# Designing a minibinder for 2-aminomuconate deaminase

The target is bacterial 2-aminomuconate deaminase: MKEYRNPSNVYPPTSYTHQIEITGSERLLVLSGQVGRKEDGSVPEDPIEQLDVALENLLRNLQAANMDAQDIVKLTFYHVGEIDTTRRRELIASRLGGHKPCSTLLFITALANPTLKVEIDAWASSSS

The starting binder is: MKVRTIQADMSAADPAFILKIFESNIELYLDGGYELKSVVPITEDGRRYLLATLTREPGAPRNR

Predicted starting complex, target first:
């Protein structure tokens, strides 16, 4: 069972949830970081396109475990360089179907490969 | 039975892009054994959305 909480004495979040408590018997899924690499091995130059590919890879990983975006409990976004924050927010909201898991956003110096501009860590949990 | 909703914000800065993502999400759910039950327009807080409702029976086969 999941309980979503935004404590009244913590600043209100906008596009995420402050905490999710998991109790009882649930399956836990831990994912490796997902990058913006397409199935053919190519990486788009545009960071918004890389973000979309990474989100699609994340969703396909969830599907392989018989889960979907609603089962995500935590996301961590790693960005290199600049990205249009409005387009970023709209894309994430669309891919998650309005689901607002716990979230951390970081801008960092580099990822493992200089062509990579996005990586996403995720944790998911499902009662089924 | 699982019931999921996904939405596309048609009041977004680039609604053609958002619609493309919405269609891609629907395809991903269909591949996961969901069935698309409806797509309806809604308005919330002055913004226009498309809302898709998808369902999956327990044990439904996944498409490849």
């Amino acid at each position: 069972m999941k309980e979503y909480r935004n404590p009244s004495n913590v600043y209100p979040p906008t596009s995420y949830t402050h905490q999710i408590e998991i109790t009882g018997s649930e399956r836990l899924l831990v994912l490796s970081g997902q990058v913006g690499r397409k199935e053919d091995g190519s990486v788009p130059e545009d960071p918004i396109e890389q973000l979309d590919v990474a989100l699609e890879n994340l969703l396909r990983n969830l599907q392989a475990a018989n889960m979907d975006a609603q089962d995500i409990v935590k996301l961590t976004f790693y960005h290199v360089g600049e990205i249009d924050t409005t387009r970023r927010r709209e894309l994430i909201a669309s891919r998650l179907g309005g689901h607002k898991p716990c979230s951390t956003l970081l801008f960092i110096t580099a990822l493992a490969n200089p062509t990579l501009k996005v990586e996403i860590d995720a944790w998911a949990s499902s009662s089924s | 039975m699982k019931v999921r909703t996904i939405q596309a914000d048609m009041s977004a800065a680039d609604p053609a892009f958002i619609l493309k993502i919405f269609e891609s999400n629907i395809e991903l759910y269909l591949d996961g054994g969901y069935e698309l039950k409806s797509v309806v327009p809604i308005t919330e807080d002055g913004r226009r959305y498309l809302l898709a409702t998808l369902t999956r029976e327990p044990g439904a086969p996944r498409n490849r």

All structures and binding effects here come from computation, not measurement.

## Around the target's N66 and D68

Problem: Binder Y34 hydrogen-bonds to target D68. Does Y34W improve predicted binding?

Solution: No, it stays about the same. Tryptophan only grazes D68, suggesting that this hydrogen bond is dispensable. The starting sequence remains the working design.

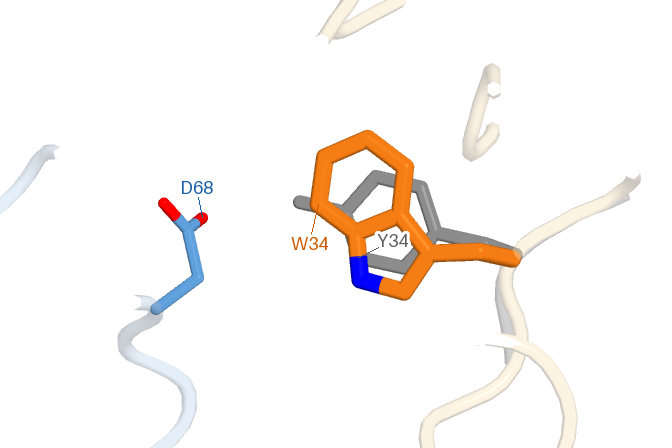
Y34W beside target D68, with the old side chain gray, the new one orange and target residues blue. Each close-up shows one of several predicted models, with close polar atoms joined by dashes; some don't hold up in repeat predictions, and the text doesn't count them.

Problem: Binder R56, on the third strand, hydrogen-bonds to target N66. Is predicted binding stronger or weaker with R56K?

Solution: Neither; it is about equal, probably because lysine makes the same bond. R56 stays.

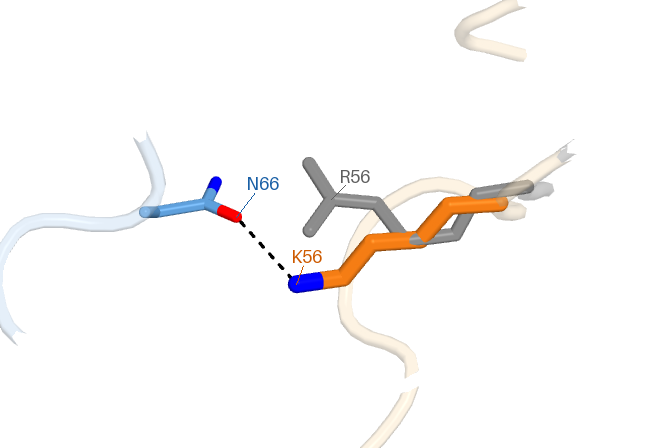
R56K beside target N66.

## The target's acidic patches

Problem: This step combines A12S, F17R and G32I. Binder loop residue A12 rests against target E90. On the binder's helix, F17 lies against target I48 and L91, and G32 skims target Q63. Claim: the variant binds better. Agree or disagree?

Solution: Agree, it is predicted to bind better, and all three substitutions enter the working design. R17 forms salt bridges with target E49 and D52, despite the target's positive R87 nearby. I32 settles against target Q63, N66, M67 and D68, while S12 only brushes E90.

Elsewhere, the binder's first strand gains hydrogen bonds to target S126, Q70 and G97, while binder A13, I18 and I21 lose interactions with target E90 or L91. Charge pairing and added packing plausibly help, but no substitution can be credited alone.

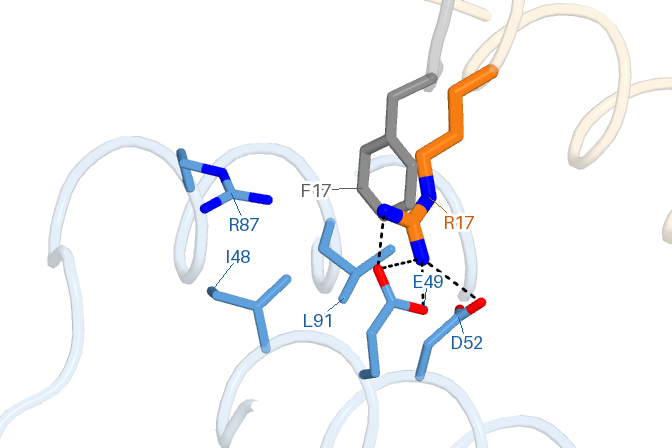
F17R among target I48, E49, D52, R87 and L91.

Problem: Binder R4, on the first strand, forms salt bridges with target D68 and D71 and leans on D68 and Q70. Is R4K affinity-enhancing, affinity-reducing or affinity-neutral?

Solution: Strongly affinity-reducing in the prediction, which finds no reliable bound arrangement. Lysine preserves the charge, so arginine's reach and broad, hydrogen-bonding tip probably matter. R4 stays.

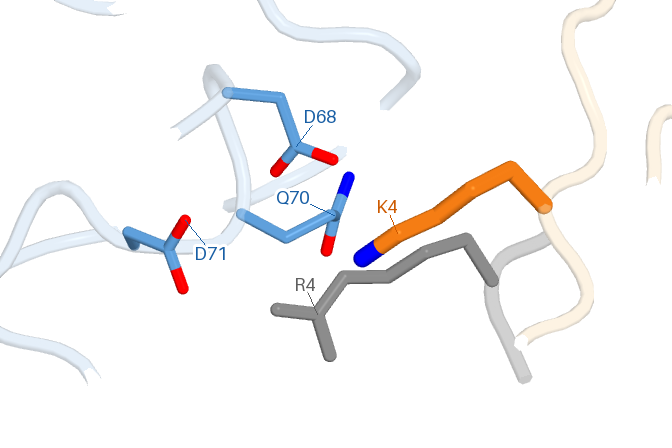
R4K with target D68, Q70 and D71.

Problem: Binder loop residue A13 now hardly reaches target E90. Does A13S improve binding?

Solution: Yes, predicted binding goes up, and S13 is kept. It hydrogen-bonds to E90 through both backbone and side chain, and binder S12 now nestles against that glutamate. The small hydroxyl seems to secure the loop.

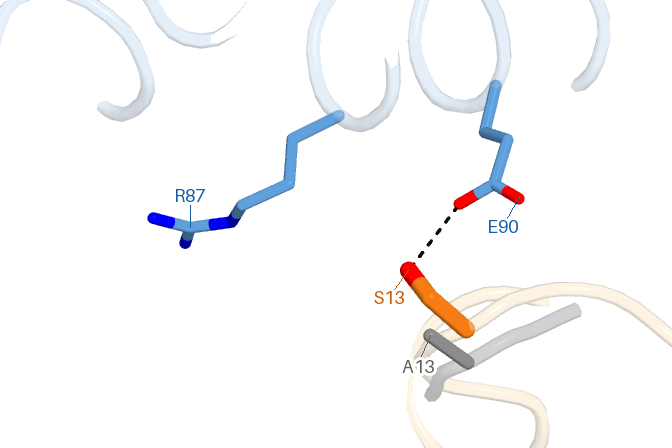
A13S near target R87 and E90.

## The binder's helix and the sheet beside it

Problem: I21, on the binder's helix, sits against target S94 and R95. Is binding stronger or weaker with I21M?

Solution: Much weaker, as modelled, with no dependable placement on the target. Branched isoleucine may supply a shape that flexible methionine cannot hold. I21 stays.

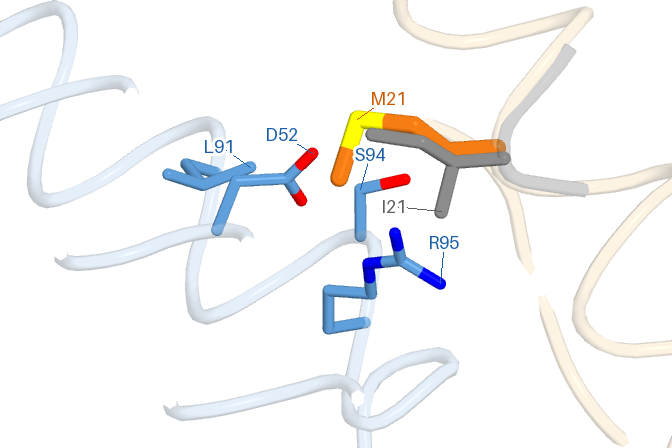
I21M among target D52, L91, S94 and R95.

Problem: Binder helix residue S24 just brushes target R95. Claim: S24R makes a better binder. Agree or disagree?

Solution: Disagree; predicted binding is about equal, so S24 stays. Arginine forms a salt bridge with target E56 but approaches target R60 and R95, so attraction and repulsion may cancel.

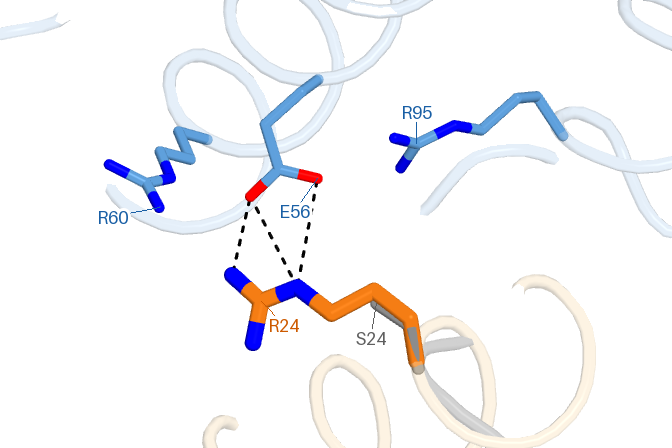
S24R with target E56, R60 and R95.

Problem: Binder I42 and E44, on the second strand, make no lasting target contact. Is I42E with E44K affinity-enhancing, affinity-reducing or affinity-neutral?

Solution: Affinity-enhancing by prediction, and both join the working design. Neither new residue steadily touches the target. Binder Q7 gains packing against target G98, and binder R4 loses its packing against target D68, but these shifts do not readily explain the gain.

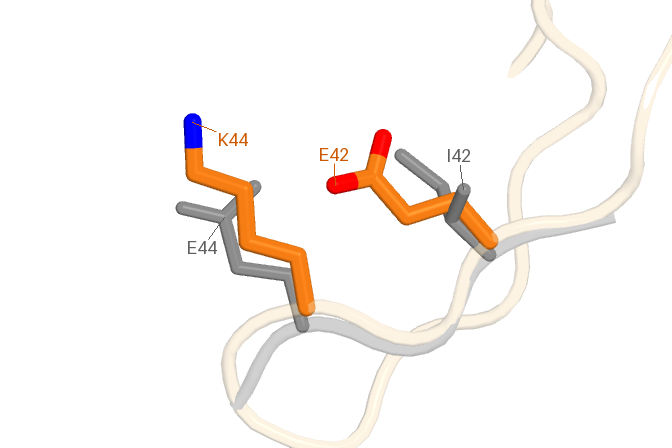
I42E and E44K, with no target residue close enough to draw.

Problem: Binder helix residue N25 hydrogen-bonds to the backbone of target S94, while the binder's last residue, R64, has no stable contact. Does N25D with R64L improve binding?

Solution: No, predicted binding is far worse, no convincing complex emerges, and the pair is dropped. Aspartate cannot donate a hydrogen bond to a backbone carbonyl as asparagine can. That is a plausible cause, though R64L may contribute.

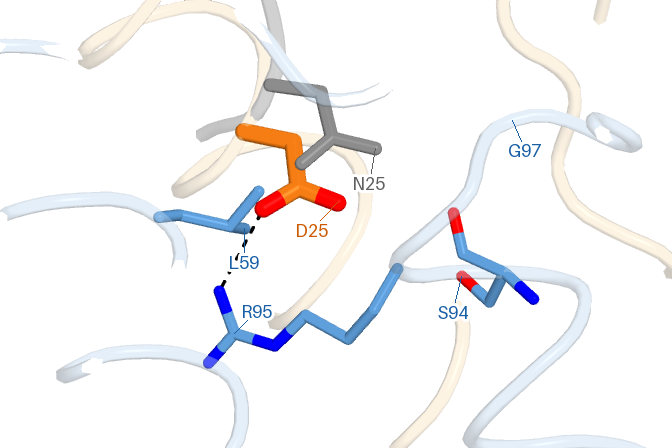
N25D among target L59, S94, R95 and G97.

Problem: Binder S13 hydrogen-bonds to target E90, and binder helix residue L28 rests on target L59. Is binding stronger or weaker with S13E and L28Q?

Solution: Weaker in the prediction, so neither is kept. Q28 still meets L59 and adds packing and a backbone hydrogen bond with target Q63. E13 lies against target T86 and E90 and keeps the backbone bond, but trades serine's side-chain bond for a negative charge beside E90. That repulsion may be responsible, although the effects are not separated.

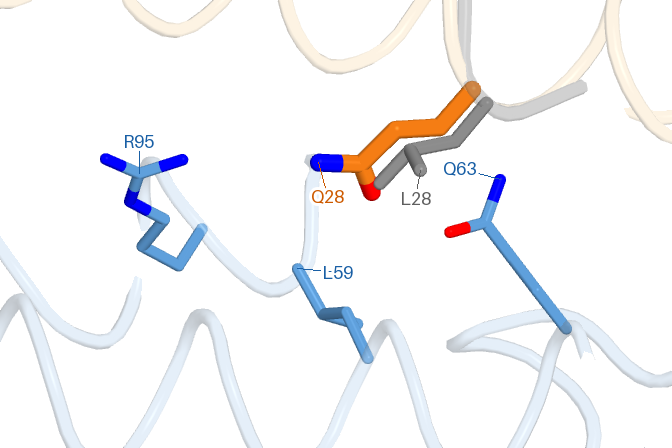
L28Q with target L59, Q63 and R95.

Problem: This step pairs S24R with V40E. Binder S24 grazes target R95, and V40, on the binder's second strand, has no persistent contact. Claim: the pair binds better. Agree or disagree?

Solution: Disagree; computed binding is about equal, and the working design stands. R24 again pairs with target E56 close to target R60 and R95, probably the same trade-off, while E40 finds no steady partner.

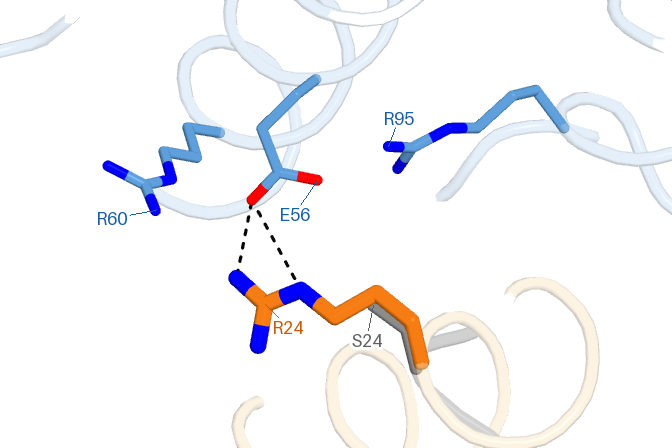
S24R beside target E56, R60 and R95.

## The binder's helix, loop and tail

Problem: Binder helix residue I18 lies against target S94, and binder tail residue R62 against target N66. Is I18H with R62E affinity-enhancing, affinity-reducing or affinity-neutral?

Solution: Sharply affinity-reducing, as computed, and both are discarded. H18 touches target E90 and S94 and hydrogen-bonds to S94, while E62 loses hold of N66. The lost tail contact or a more polar residue at position 18 could outweigh the new bond.

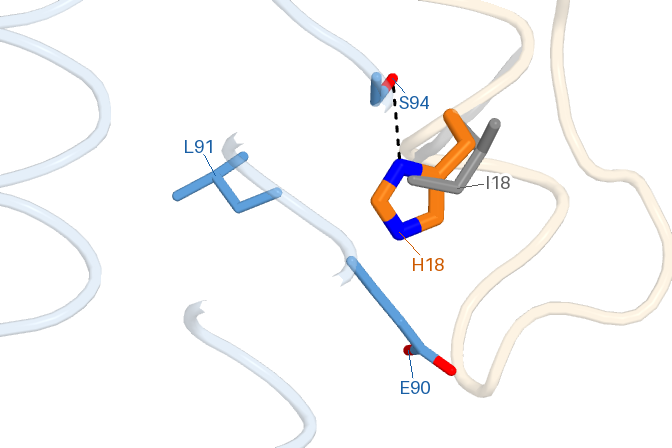
I18H with target E90, L91 and S94.

Problem: Binder loop residue D14 skims target E90, while binder I18 and R62 meet target S94 and N66, respectively. Do D14Y, I18Y and R62E together improve binding?

Solution: No, the variant is predicted to bind worse and is set aside. Y14 rests on target R87, and Y18 contacts target E90, L91 and S94, hydrogen-bonding to E90. E62 scarcely reaches N66. Sharing R62E with the previous step makes that substitution a suspect, but it is not tested alone.

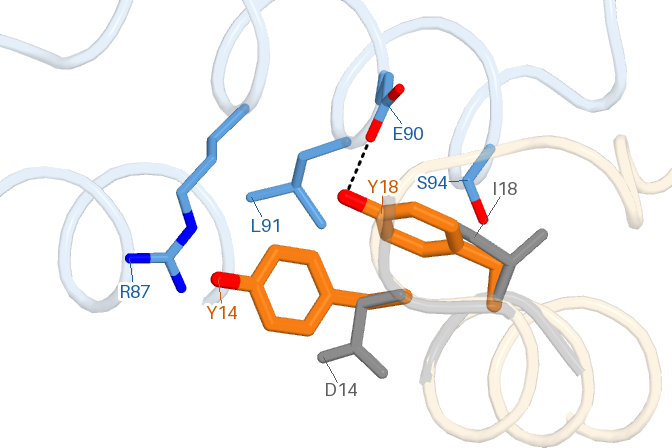
I18Y and D14Y with target R87, E90, L91 and S94.

Problem: Binder L28 sits on target L59. Binder R56 now only brushes target N66, where binder R62 rests. Is binding stronger or weaker with L28H, R56K and R62M?

Solution: Weaker by prediction, so none carries forward. H28 keeps the L59 contact and hydrogen-bonds to target E56 and Q63, and K56 bonds to N66. However, M62 has no steady contact, and binder D31 loses a hydrogen bond to Q63. These losses may outweigh the additions.

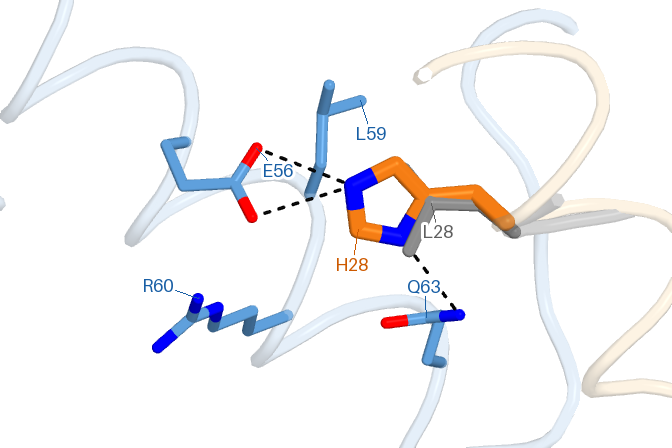
L28H among target E56, L59, R60 and Q63.

## The surface between target Q63 and G97

Problem: Binder N25 bonds to the backbone of target S94, and binder I32 covers target Q63, N66 and M67. Claim: N25I with I32A binds better. Agree or disagree?

Solution: Disagree; it is expected to bind worse and is not kept. I25 leans on target R95 without the S94 bond, and A32 only skims Q63. Binder R4 and L28 gain contacts, but binder K2, D31 and Y34 lose hydrogen bonds. Removing an amide and shrinking a packing side chain may together loosen the fit.

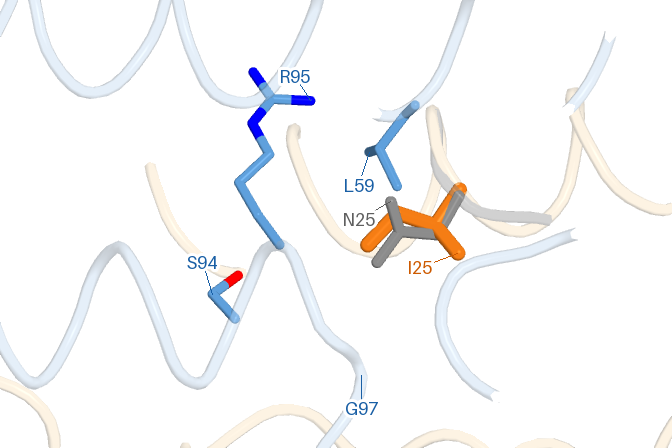
N25I with target L59, S94, R95 and G97.

Problem: Binder R4 pairs with target D68 and D71 and touches target Q70. Binder I6 rests on target G97, and binder Y29 lies against and hydrogen-bonds to D68. Are R4P, I6K and Y29E together affinity-enhancing, affinity-reducing or affinity-neutral?

Solution: Severely affinity-reducing in the model, with no trustworthy bound structure, so all are dropped. Proline removes the positive charge and may distort the strand, lysine replaces a hydrophobic contact, and glutamate could repel D68. Their separate effects are unknown.

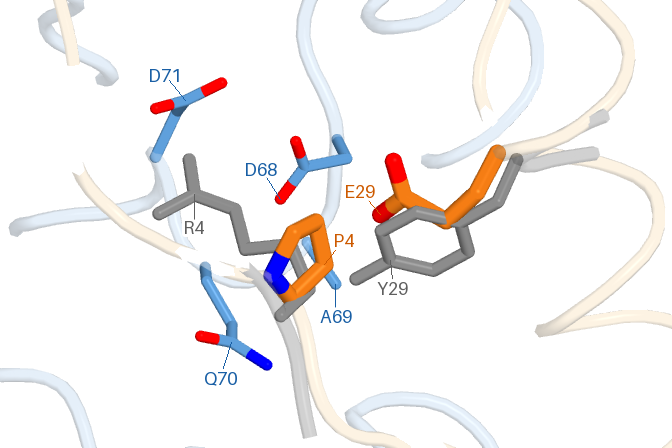
Y29E and R4P, overlaid on the working design's pose, with target D68, A69, Q70 and D71.

## What this target wants from a binder

The best design carries A12S, A13S, F17R, G32I, I42E and E44K, and is predicted to bind far better than the start, with a confidently modelled interface.

Its sequence is: MKVRTIQADMSSSDPARILKIFESNIELYLDIGYELKSVVPETKDGRRYLLATLTREPGAPRNR

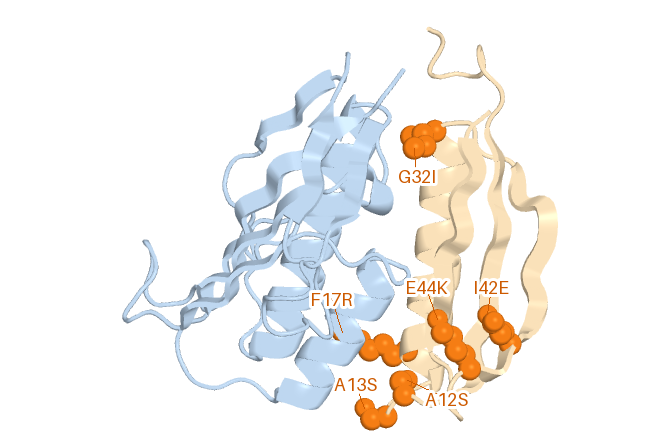
The final complex, with the target pale blue, the binder pale orange and side chains changed from the start as orange spheres.

The predictions favor specific partners for the target's acids: arginine at binder position 4 for D68 and D71, serine at 13 for E90, and probably arginine at 17 for E49 and D52. Along the binder's helix, they favor isoleucine at 21 against target S94 and R95, and probably at 32 against target Q63, N66 and M67. Binder R17 and I32 are supported only by combined substitutions, as are E42 and K44, whose benefit remains unexplained.

Combined steps also suggest keeping the binder's hydrophobic I6, I18 and L28, its hydrogen-bonding N25 and Y29, and R62 in the tail. Binder positions 24, 34 and 56 tolerate the single substitutions tried.

The predictions argue against even the conservative-looking R4K and I21M. Less certainly, they disfavor acidic side chains facing target E90, D68 or the S94 backbone, and adding polar contacts at the expense of existing packing.